# Designing an antibody Fv against a Bacillus threonine dehydratase

A lone lysine stands out among the acidic, polar and hydrophobic side chains of a mostly helical site on threonine dehydratase from Bacillus solimangrovi. The binder is an antibody Fv, and the target sequence may represent just one domain of the enzyme. Nothing here is measured: structures and binding outcomes alike are computed predictions.

Target sequence: MEYSLNCKNSALPCQVIVDEDNGRFMLRNADTSGEYFNSLEQMVLWIQENWHNEDFHDPAEFQQMCKALKGAVHL

Starting Fv: VH: QVQLVQSGAELKKPGSSVKVSCKASGYDIALYFNNWVKQAPGQGLEWIGRIFALYDSIHYNQDFKDKATLTVDKSTNTAYMELSSLRSEDTAVYYCARSDNGVFEDWGQGTLVTVSS VL: DIQMTQSPSTLSASVGDRVTITCKASENIKSRLSWYQQKPGKAPKLLIYGASTLQTGVPSRFSGSGSGTDFTLTISSLQPDDFATYYCGQGKDRPYTFGQGTKVEVK

Predicted complex (target, then binder):
Amino acid sequence: MEYSLNCKNSALPCQVIVDEDNGRFMLRNADTSGEYFNSLEQMVLWIQENWHNEDFHDPAEFQQMCKALKGAVHL
Amino acid sequence: QVQLVQSGAELKKPGSSVKVSCKASGYDIALYFNNWVKQAPGQGLEWIGRIFALYDSIHYNQDFKDKATLTVDKSTNTAYMELSSLRSEDTAVYYCARSDNGVFEDWGQGTLVTVSS
Amino acid sequence: DIQMTQSPSTLSASVGDRVTITCKASENIKSRLSWYQQKPGKAPKLLIYGASTLQTGVPSRFSGSGSGTDFTLTISSLQPDDFATYYCGQGKDRPYTFGQGTKVEVK
């Protein structure tokens, strides 16, 4: 799964990559800093702590991504 | 639709304990921060702590770390707060609340705990 | 801990008045500020998050502004349903903390 979200006050998107087959769980903030995680559960926790609705031009798109990631946790 | 339903009012004696429940519907309680907030009579709001049960992440306000214990039962979609060694100053309404990083979006109806001799 | 100070503690107003409530943080909280409304015997209700973003279903007469340490809640034309106690709360750092509240009551 890959997501790209348009962040306020940045020309660069925030990105999320979930590749369970290769054990890759990573994201990139709008300032280009990156985070890597050992599991989807850890990534979901981190996003809930650090990304906020008001950071995105389209908060509904962000919420939809969060819902999809949380759904994938149960697979 | 998101709903949080808390257990009923409790009348307790000093030195006893109480366990307040908060049953969630419309979402999986393990996938969100579940918070507890104290409101003493005529007072403001005081954050007790939060739990993110999917990753077993629990954080307490230092003032409550020896008073409150937070748990989640994933099978019943229910959060719990246990208050130990009850004293008169523990008399308050206790709310559970769902949050996204410090924004308390949805609240239970509150549970009055009264501690009296 | 981040202390949140609201002003005023009590405000007497009439329907139709413009009401302004301020909230000051003891340190920079960026825009991690929310406003809550509470009526007697009820749970708090989220009005505004991110300092200025209106929660879904909240009337447009409510607005928020500010960043850093100084924040304002404005009710452009007070309605009978708006007599309540208002709390600011910061979501930047644990422990999450609230202002002491502002009671808006009938003049």
């Amino acid at each position: 799964m890959e997501y790209s979200l348009n962040c306020k006050n940045s020309a660069l998107p925030c990105q999320v990559i979930v590749d369970e087959d290769n054990g890759r769980f990573m994201l990139r903030n709008a300032d280009t800093s990156g985070e890597y995680f050992n599991s989807l559960e850890q990534m979901v926790l981190w996003i809930q702590e650090n990304w906020h609705n008001e950071d995105f031009h389209d908060p509904a798109e962000f919420q939809q991504m969060c819902k999809a990631l949380k759904g994938a946790v149960h697979l | 639709q998101v709903q949080l339903v808390q257990s009923g009012a409790e009348l307790k004696k000093p030195g006893s304990s109480v366990k307040v429940s908060c049953k969630a519907s419309g979402y999986d309680i393990a996938l969100y921060f579940n918070n507890w907030v104290k409101q003493a009579p005529g007072q403001g709001l005081e954050w007790i702590g939060r739990i993110f049960a999917l990753y077993d992440s629990i954080h307490y306000n230092q003032d409550f770390k020896d008073k409150a214990t937070l748990t989640v039962d994933k099978s019943t979609n229910t959060a719990y707060m246990e208050l130990s060694s009850l004293r008169s100053e523990d008399t308050a309404v206790y709310y559970c609340a769902r949050s996204d990083n410090g924004v308390f979006e949805d609240w239970g109806q509150g549970t009055l705990v009264t501690v009296s001799s | 801990d981040i202390q949140m100070t609201q002003s005023p503690s009590t405000l007497s107003a009439s329907v139709g008045d413009r009401v302004t409530i301020t909230c000051k943080a003891s340190e920079n909280i960026k825009s991690r500020l929310s406003w809550y409304q509470q009526k007697p015997g009820k749970a708090p209700k989220l009005l505004i998050y991110g300092a200025s973003t209106l929660q879904t279903g909240v009337p447009s007469r409510f607005s928020g502004s500010g960043s850093g340490t100084d924040f304002t809640l404005t009710i452009s034309s007070l309605q009978p349903d708006d007599f309540a106690t208002y709390y600011c709360g910061q979501g930047k750092d644990r422990p999450y903390t609230f202002g002491q509240g502002t009671k808006v009551e009938v003049k």

H: and L: mark the binder's heavy and light chains, and target residues have no prefix. Numbering is sequential along each chain. Each variant is made from and compared with the incumbent, the best design so far.

In the starting model, H:L31 and H:Y32 lie against the lysine, K70, while H:F33, H:F52, H:Y55 and H:S57 gather around L45. Salt bridges join H:R50 to E49 and L:R32 to E54.

## H:D100→E

H:D100, in CDR-H3, only grazes Q48, W51, N53 and F62. What does lengthening this acid by one methylene do?

Prediction: The variant is predicted to bind better and becomes the incumbent. H:E100 rests against Q48 and forms a salt bridge with K70, while H:N101 gains a hydrogen bond to the W51 backbone. The extra length probably brings the carboxylate within reach of the lysine.

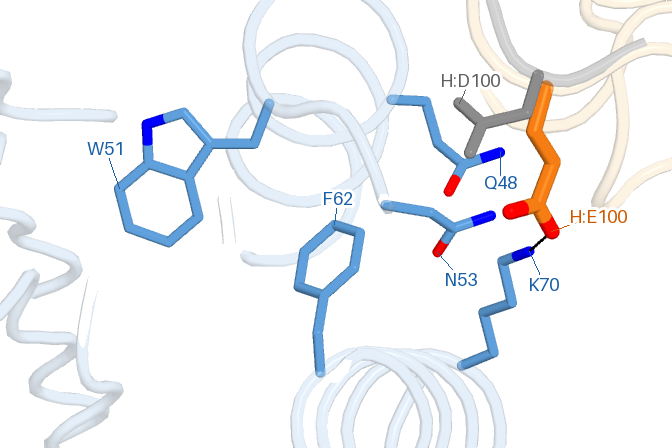
H:D100→E, with the old side chain in gray, the new one in orange, and target residues Q48, W51, N53, F62 and K70 in blue. Each close-up shows one of several predicted models, with close polar atoms joined by dashes; only those that persist from model to model count as bonds in the text.

## H:Y32→P and H:L54→V

In the incumbent, H:Y32 of CDR-H1 brushes K70, and H:L54 of CDR-H2 lies against E41 and V73. How do proline and valine fare in their places?

Prediction: This pair is predicted to bind far worse, and no reliable pose emerges. Proline may distort its loop, or valine may fall short of V73, but the effects cannot be separated.

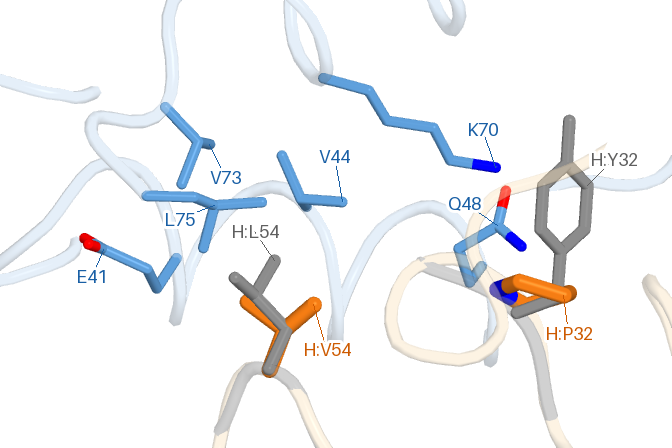
H:Y32→P and H:L54→V laid onto the earlier design's pose, with E41, K70 and V73 among the target residues.

## H:F33→Y and H:S57→N

H:F33 in CDR-H1 contacts L45, Q48 and E49, and H:S57 in CDR-H2 also meets L45. What follows when the ring gains a hydroxyl and the serine becomes asparagine?

Prediction: Binding is predicted to be far worse. The complex cannot be modelled with confidence. Added polar bulk may suit the hydrophobic L45 poorly, though either replacement could be responsible.

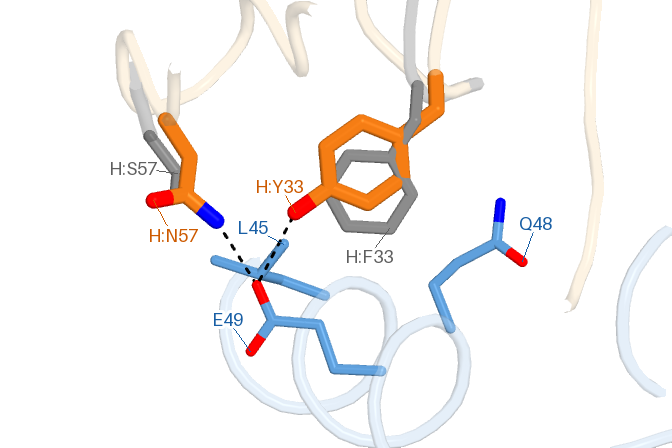
H:F33→Y and H:S57→N with target residues L45, Q48 and E49.

## H:D28→T and H:Y55→E

H:D28 in CDR-H1 has no stable target contact, whereas H:Y55 in CDR-H2 lies across E41, Q42 and L45. What comes of removing one acid and introducing another?

Prediction: The variant is predicted to bind far better, and both replacements are carried forward. H:E55 touches the same three residues, and H:T28 just reaches L75. Elsewhere, H:L31 settles against V73 and L:Y49 against N53.

A small shift in the Fv's seating may contribute, but the contacts do not readily explain so large a gain, especially with a new acid beside E41. Neither replacement can be credited alone.

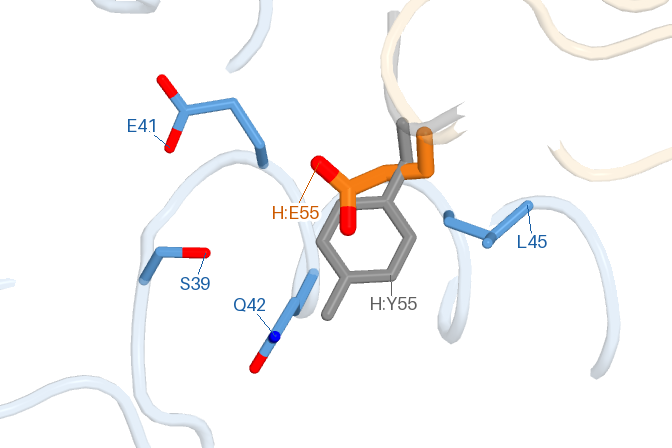
H:Y55→E with target residues S39, E41, Q42 and L45.

## L:S31→R

L:S31, in CDR-L1, makes glancing contact with E54. Does a positive charge near this acid matter?

Prediction: Predicted binding is about the same, so the incumbent stays. L:R31 also only skims E54, although neighboring L:R32 gains packing against it. The new arginine forms no salt bridge, which may be why its charge adds little.

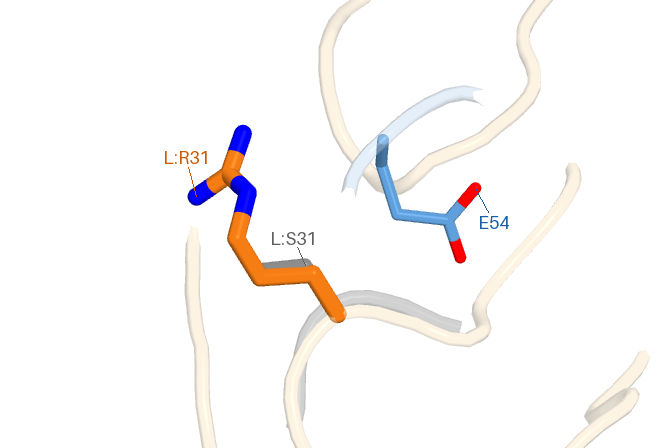
L:S31→R with target residue E54.

## H:E55→Y and H:E100→D

H:E55 contacts E41, Q42 and L45, while H:E100 leans on Q48 and pairs with K70. What happens when both return to their starting identities?

Prediction: The double reversion is predicted to bind far worse. H:Y55 keeps the three contacts and adds a hydrogen bond to Q42, but H:D100 merely grazes Q48 and H52. Losing the K70 salt bridge is a likely cause, consistent with the first variant, though H:Y55 may contribute too.

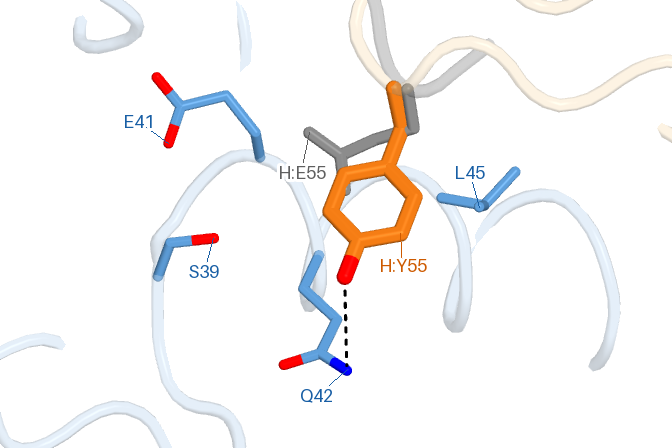
H:E55→Y with target residues S39, E41, Q42 and L45.

## L:G50→F

L:G50, in CDR-L2, scarcely reaches E54. What is the effect of placing an aromatic ring here?

Prediction: The Fv is predicted to bind far worse. L:F50 lies against N53, but L:Y49 loses its packing there, as does H:E100 on Q48. The ring seems to displace an existing contact and disturb the wider fit.

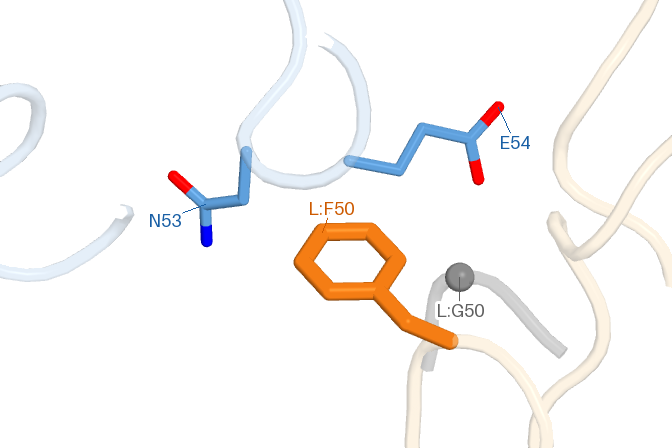
L:G50→F with target residues N53 and E54.

## H:E100→N

H:E100 touches Q48 and makes the salt bridge to K70. How does a shorter, neutral amide compare?

Prediction: Far worse binding is predicted, with no dependable pose. Asparagine can form hydrogen bonds, but it lacks the charge and reach that probably let glutamate engage K70.

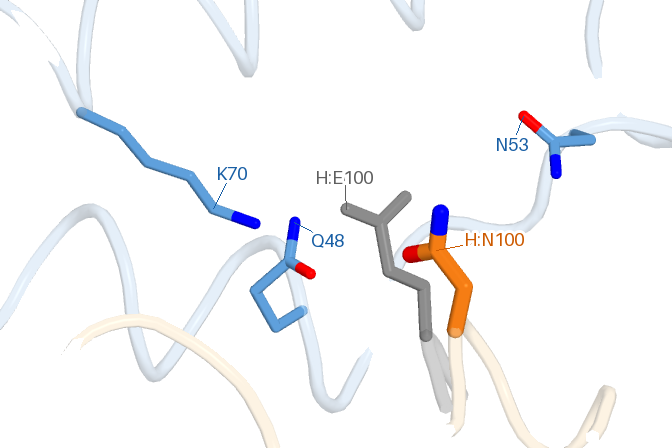
H:E100→N laid onto the earlier design's pose, with target residues Q48, N53 and K70.

## H:F52→L

The ring of H:F52, in CDR-H2, rests on L45. What changes with a smaller, aliphatic side chain?

Prediction: With leucine, the design is predicted to bind worse. H:L52 still meets L45, but H:L54 trades V73 for V44, and H:E100 loses its packing on Q48. The broader ring may help hold the surrounding contacts in register.

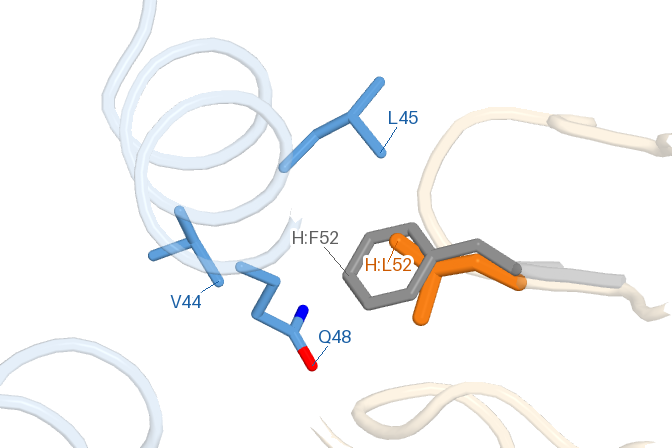
H:F52→L with target residues V44, L45 and Q48.

## L:R32→L and L:G50→R

L:R32, in CDR-L1, lies against the target's H52, hydrogen-bonds to it, and forms salt bridges with E54 and D55. L:G50 only brushes E54. What if the arginine moves to CDR-L2, leaving leucine behind?

Prediction: The variant is predicted to bind far worse, and its placement on the target is uncertain. Leucine cannot make the polar bonds of L:R32, and arginine may crowd the glycine's position. Either or both could account for the loss.

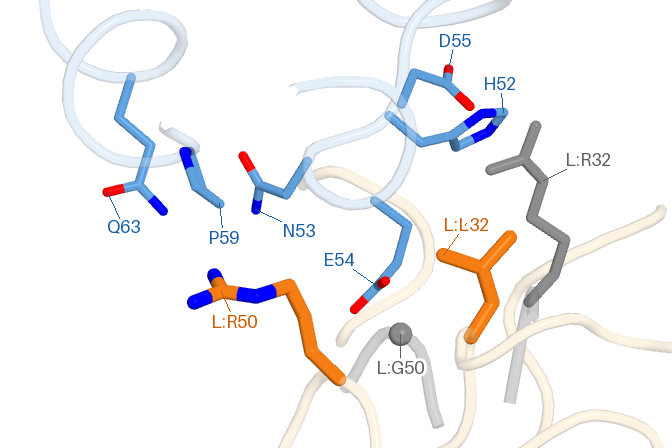
L:R32→L and L:G50→R with target residues including H52, N53, E54 and D55.

## H:S57→V and L:Y96→N

H:S57 touches L45, while L:Y96 in CDR-L3 has no lasting target contact. How does the design respond to valine and asparagine, respectively?

Prediction: It is predicted to bind better, and both replacements enter the incumbent. H:V57 keeps the L45 contact, and L:N96 still makes no steady contact. H:N101 gains hydrogen bonds to the backbones of I47 and Q48, while H:F33 and H:E100 lose their packing on Q48.

Valine is plausibly a better partner for leucine than serine is, but the light-chain replacement could also act indirectly by letting CDR-H3 shift.

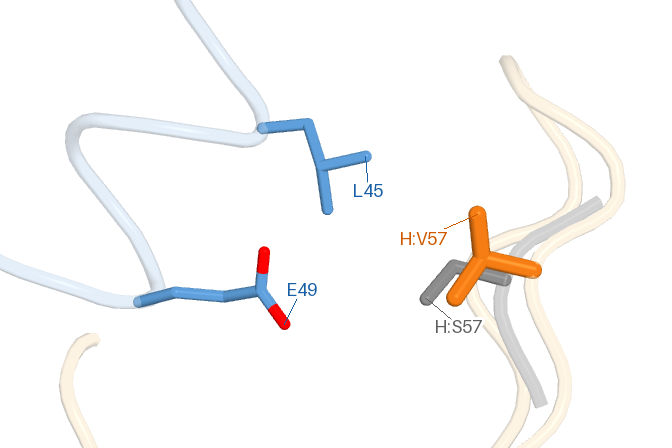
H:S57→V with target residues L45 and E49.

## H:L54→F

H:L54 sits against E41 and V73. What does a larger hydrophobic side chain do there?

Prediction: Modelled binding is far worse. H:F54 retains both contacts and adds L75, but H:E55 now comes close to the like-charged E41, and H:L31 loses its backbone hydrogen bond to K70. The extra bulk appears to cost more nearby than it gains directly.

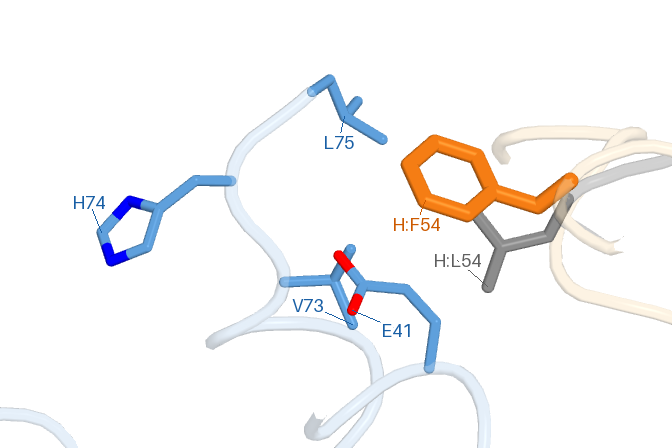
H:L54→F with target residues E41, V73, H74 and L75.

## H:E100→T

In the current incumbent, H:E100 hydrogen-bonds to Q48 and pairs with K70. How does the small, hydroxyl-bearing threonine fare?

Prediction: This variant is predicted to bind far worse and yields no trustworthy pose. Together with the aspartate and asparagine variants, it suggests that the position needs both length and negative charge.

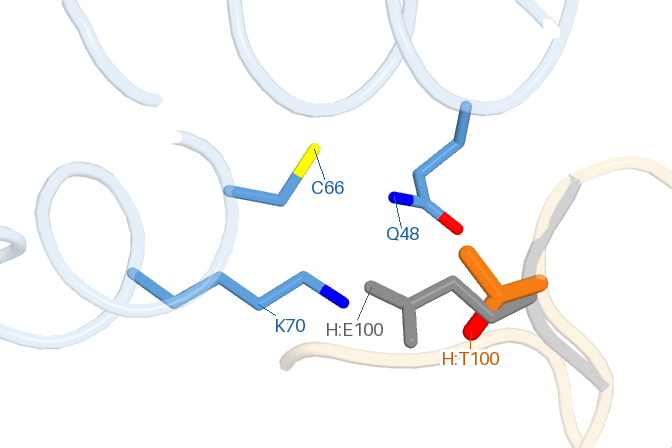
H:E100→T laid onto the earlier design's pose, with target residues Q48, C66 and K70.

## H:E105→G

H:E105, another CDR-H3 glutamate, makes no consistent target contact. What happens without its side chain?

Prediction: Computed binding is essentially unchanged, and the incumbent is retained. H:G105 likewise does not engage the target, though H:N101 gains packing against W51. Lacking a partner across the interface, this acid probably contributes little.

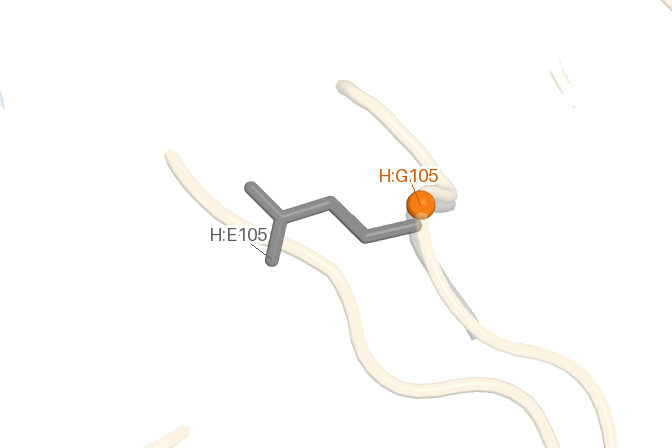
H:E105→G, with no target residue close enough to be drawn.

## L:R32→K

L:R32 engages the target's H52 through packing and a hydrogen bond, and E54 and D55 through salt bridges. What results from exchanging one positive side chain for another?

Prediction: The lysine variant is predicted to bind far worse. L:K32 makes all the same kinds of contact, and only the packing of H:L31 on L75 is lost, so the contacts do not explain the size of the drop. Arginine's flat guanidinium group may serve several partners with better geometry.

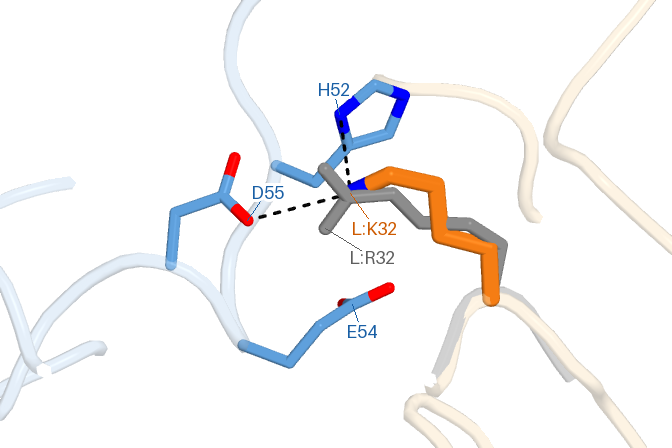
L:R32→K with target residues H52, E54 and D55.

## L:G50→D

L:G50 has only a faint contact with E54. How does a short acid behave in its place?

Prediction: It is predicted to make the Fv bind worse. L:D50 hydrogen-bonds to N53, and L:S31 gains a backbone hydrogen bond to E54. However, H:N101 loses its bonds to the I47 and Q48 backbones, along with its packing on Q48. As with phenylalanine, a side chain here seems to gain local contact at the expense of CDR-H3.

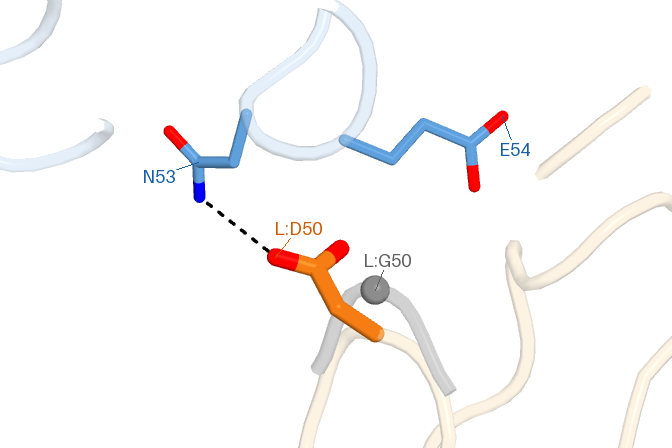
L:G50→D with target residues N53 and E54.

## H:F104→I

H:F104, in CDR-H3, has no persistent contact with the target. Does exchanging its ring for a branched side chain make a difference?

Prediction: The variant is predicted to bind better and takes over as incumbent. H:I104 makes no steady contact either. H:L31 loses its packing on L75, and H:N101 gives up packing on the target's H52 and a hydrogen bond to the Q48 backbone. These losses do not explain the gain, which may come from how the loop sits within the Fv.

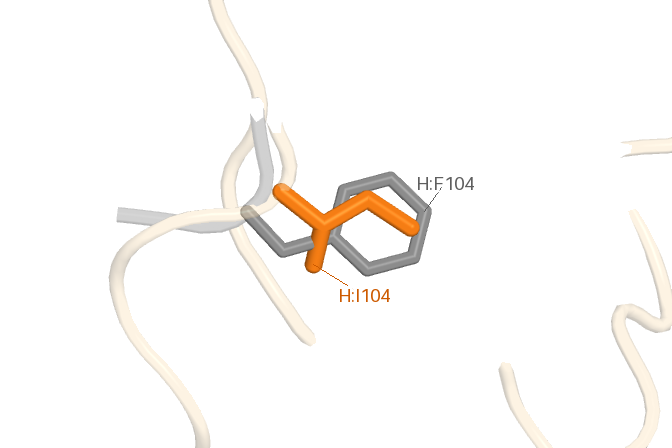
H:F104→I, with no target residue near enough to appear.

## H:F52→M and H:E100→N

H:F52 lies on L45, and H:E100 holds its salt bridge with K70. What is the combined effect of a flexible methionine and a neutral asparagine?

Prediction: The combination is predicted to bind far worse, with no well-defined complex. H:E100→N alone has a similar effect in an earlier incumbent, so losing the salt bridge could suffice. Methionine's share is unknown.

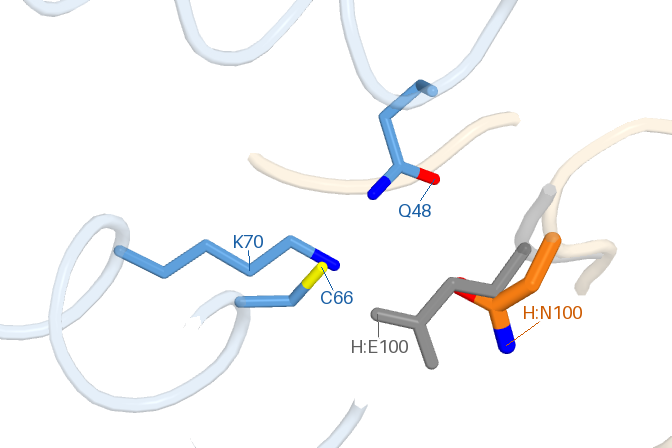
H:E100→N laid onto the earlier design's pose, with target residues Q48, C66 and K70.

## The final design

The best design overall carries H:D28→T, H:Y55→E, H:S57→V, H:D100→E, H:F104→I and L:Y96→N. It is predicted to bind far better than the starting Fv, and its interface is modelled with confidence.

Final Fv: VH: QVQLVQSGAELKKPGSSVKVSCKASGYTIALYFNNWVKQAPGQGLEWIGRIFALEDVIHYNQDFKDKATLTVDKSTNTAYMELSSLRSEDTAVYYCARSENGVIEDWGQGTLVTVSS VL: DIQMTQSPSTLSASVGDRVTITCKASENIKSRLSWYQQKPGKAPKLLIYGASTLQTGVPSRFSGSGSGTDFTLTISSLQPDDFATYYCGQGKDRPNTFGQGTKVEVK

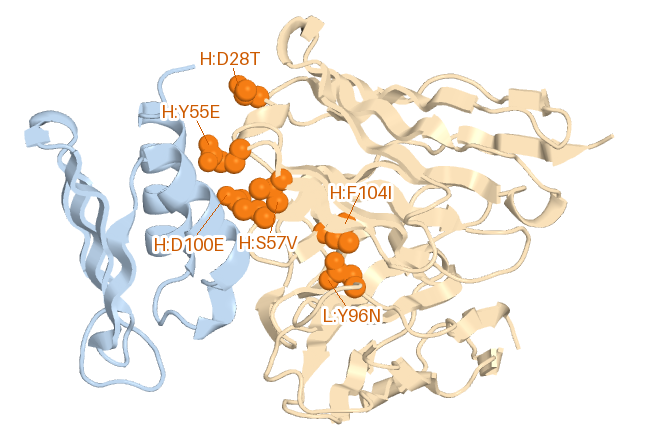
The whole final complex, with the target in pale blue, the binder in pale orange, and side chains that differ from the start as orange spheres.

## What this target wants from a binder

The predictions favor a long acid facing K70. H:E100 supplies it, while H:L31 and H:Y32 lie against the same lysine and H:N101 hydrogen-bonds to the target backbone. For the target's H52, E54 and D55, they favor arginine at L:32, even over lysine.

Around L45, the favored surface is largely hydrophobic, made of H:F33, H:F52 and H:V57. Alongside it, H:R50 pairs with E49 and the medium-sized H:L54 meets E41 and V73. H:E55 with H:T28, and H:V57 with L:N96, are supported only as pairs. Away from direct contact, isoleucine is preferred to phenylalanine at H:104.

The predictions argue against short or neutral residues at H:100, leucine at H:52, phenylalanine at H:54, and the side chains tried in place of L:G50. They favor preserving the whole network of contacts over adding a local one that unsettles it.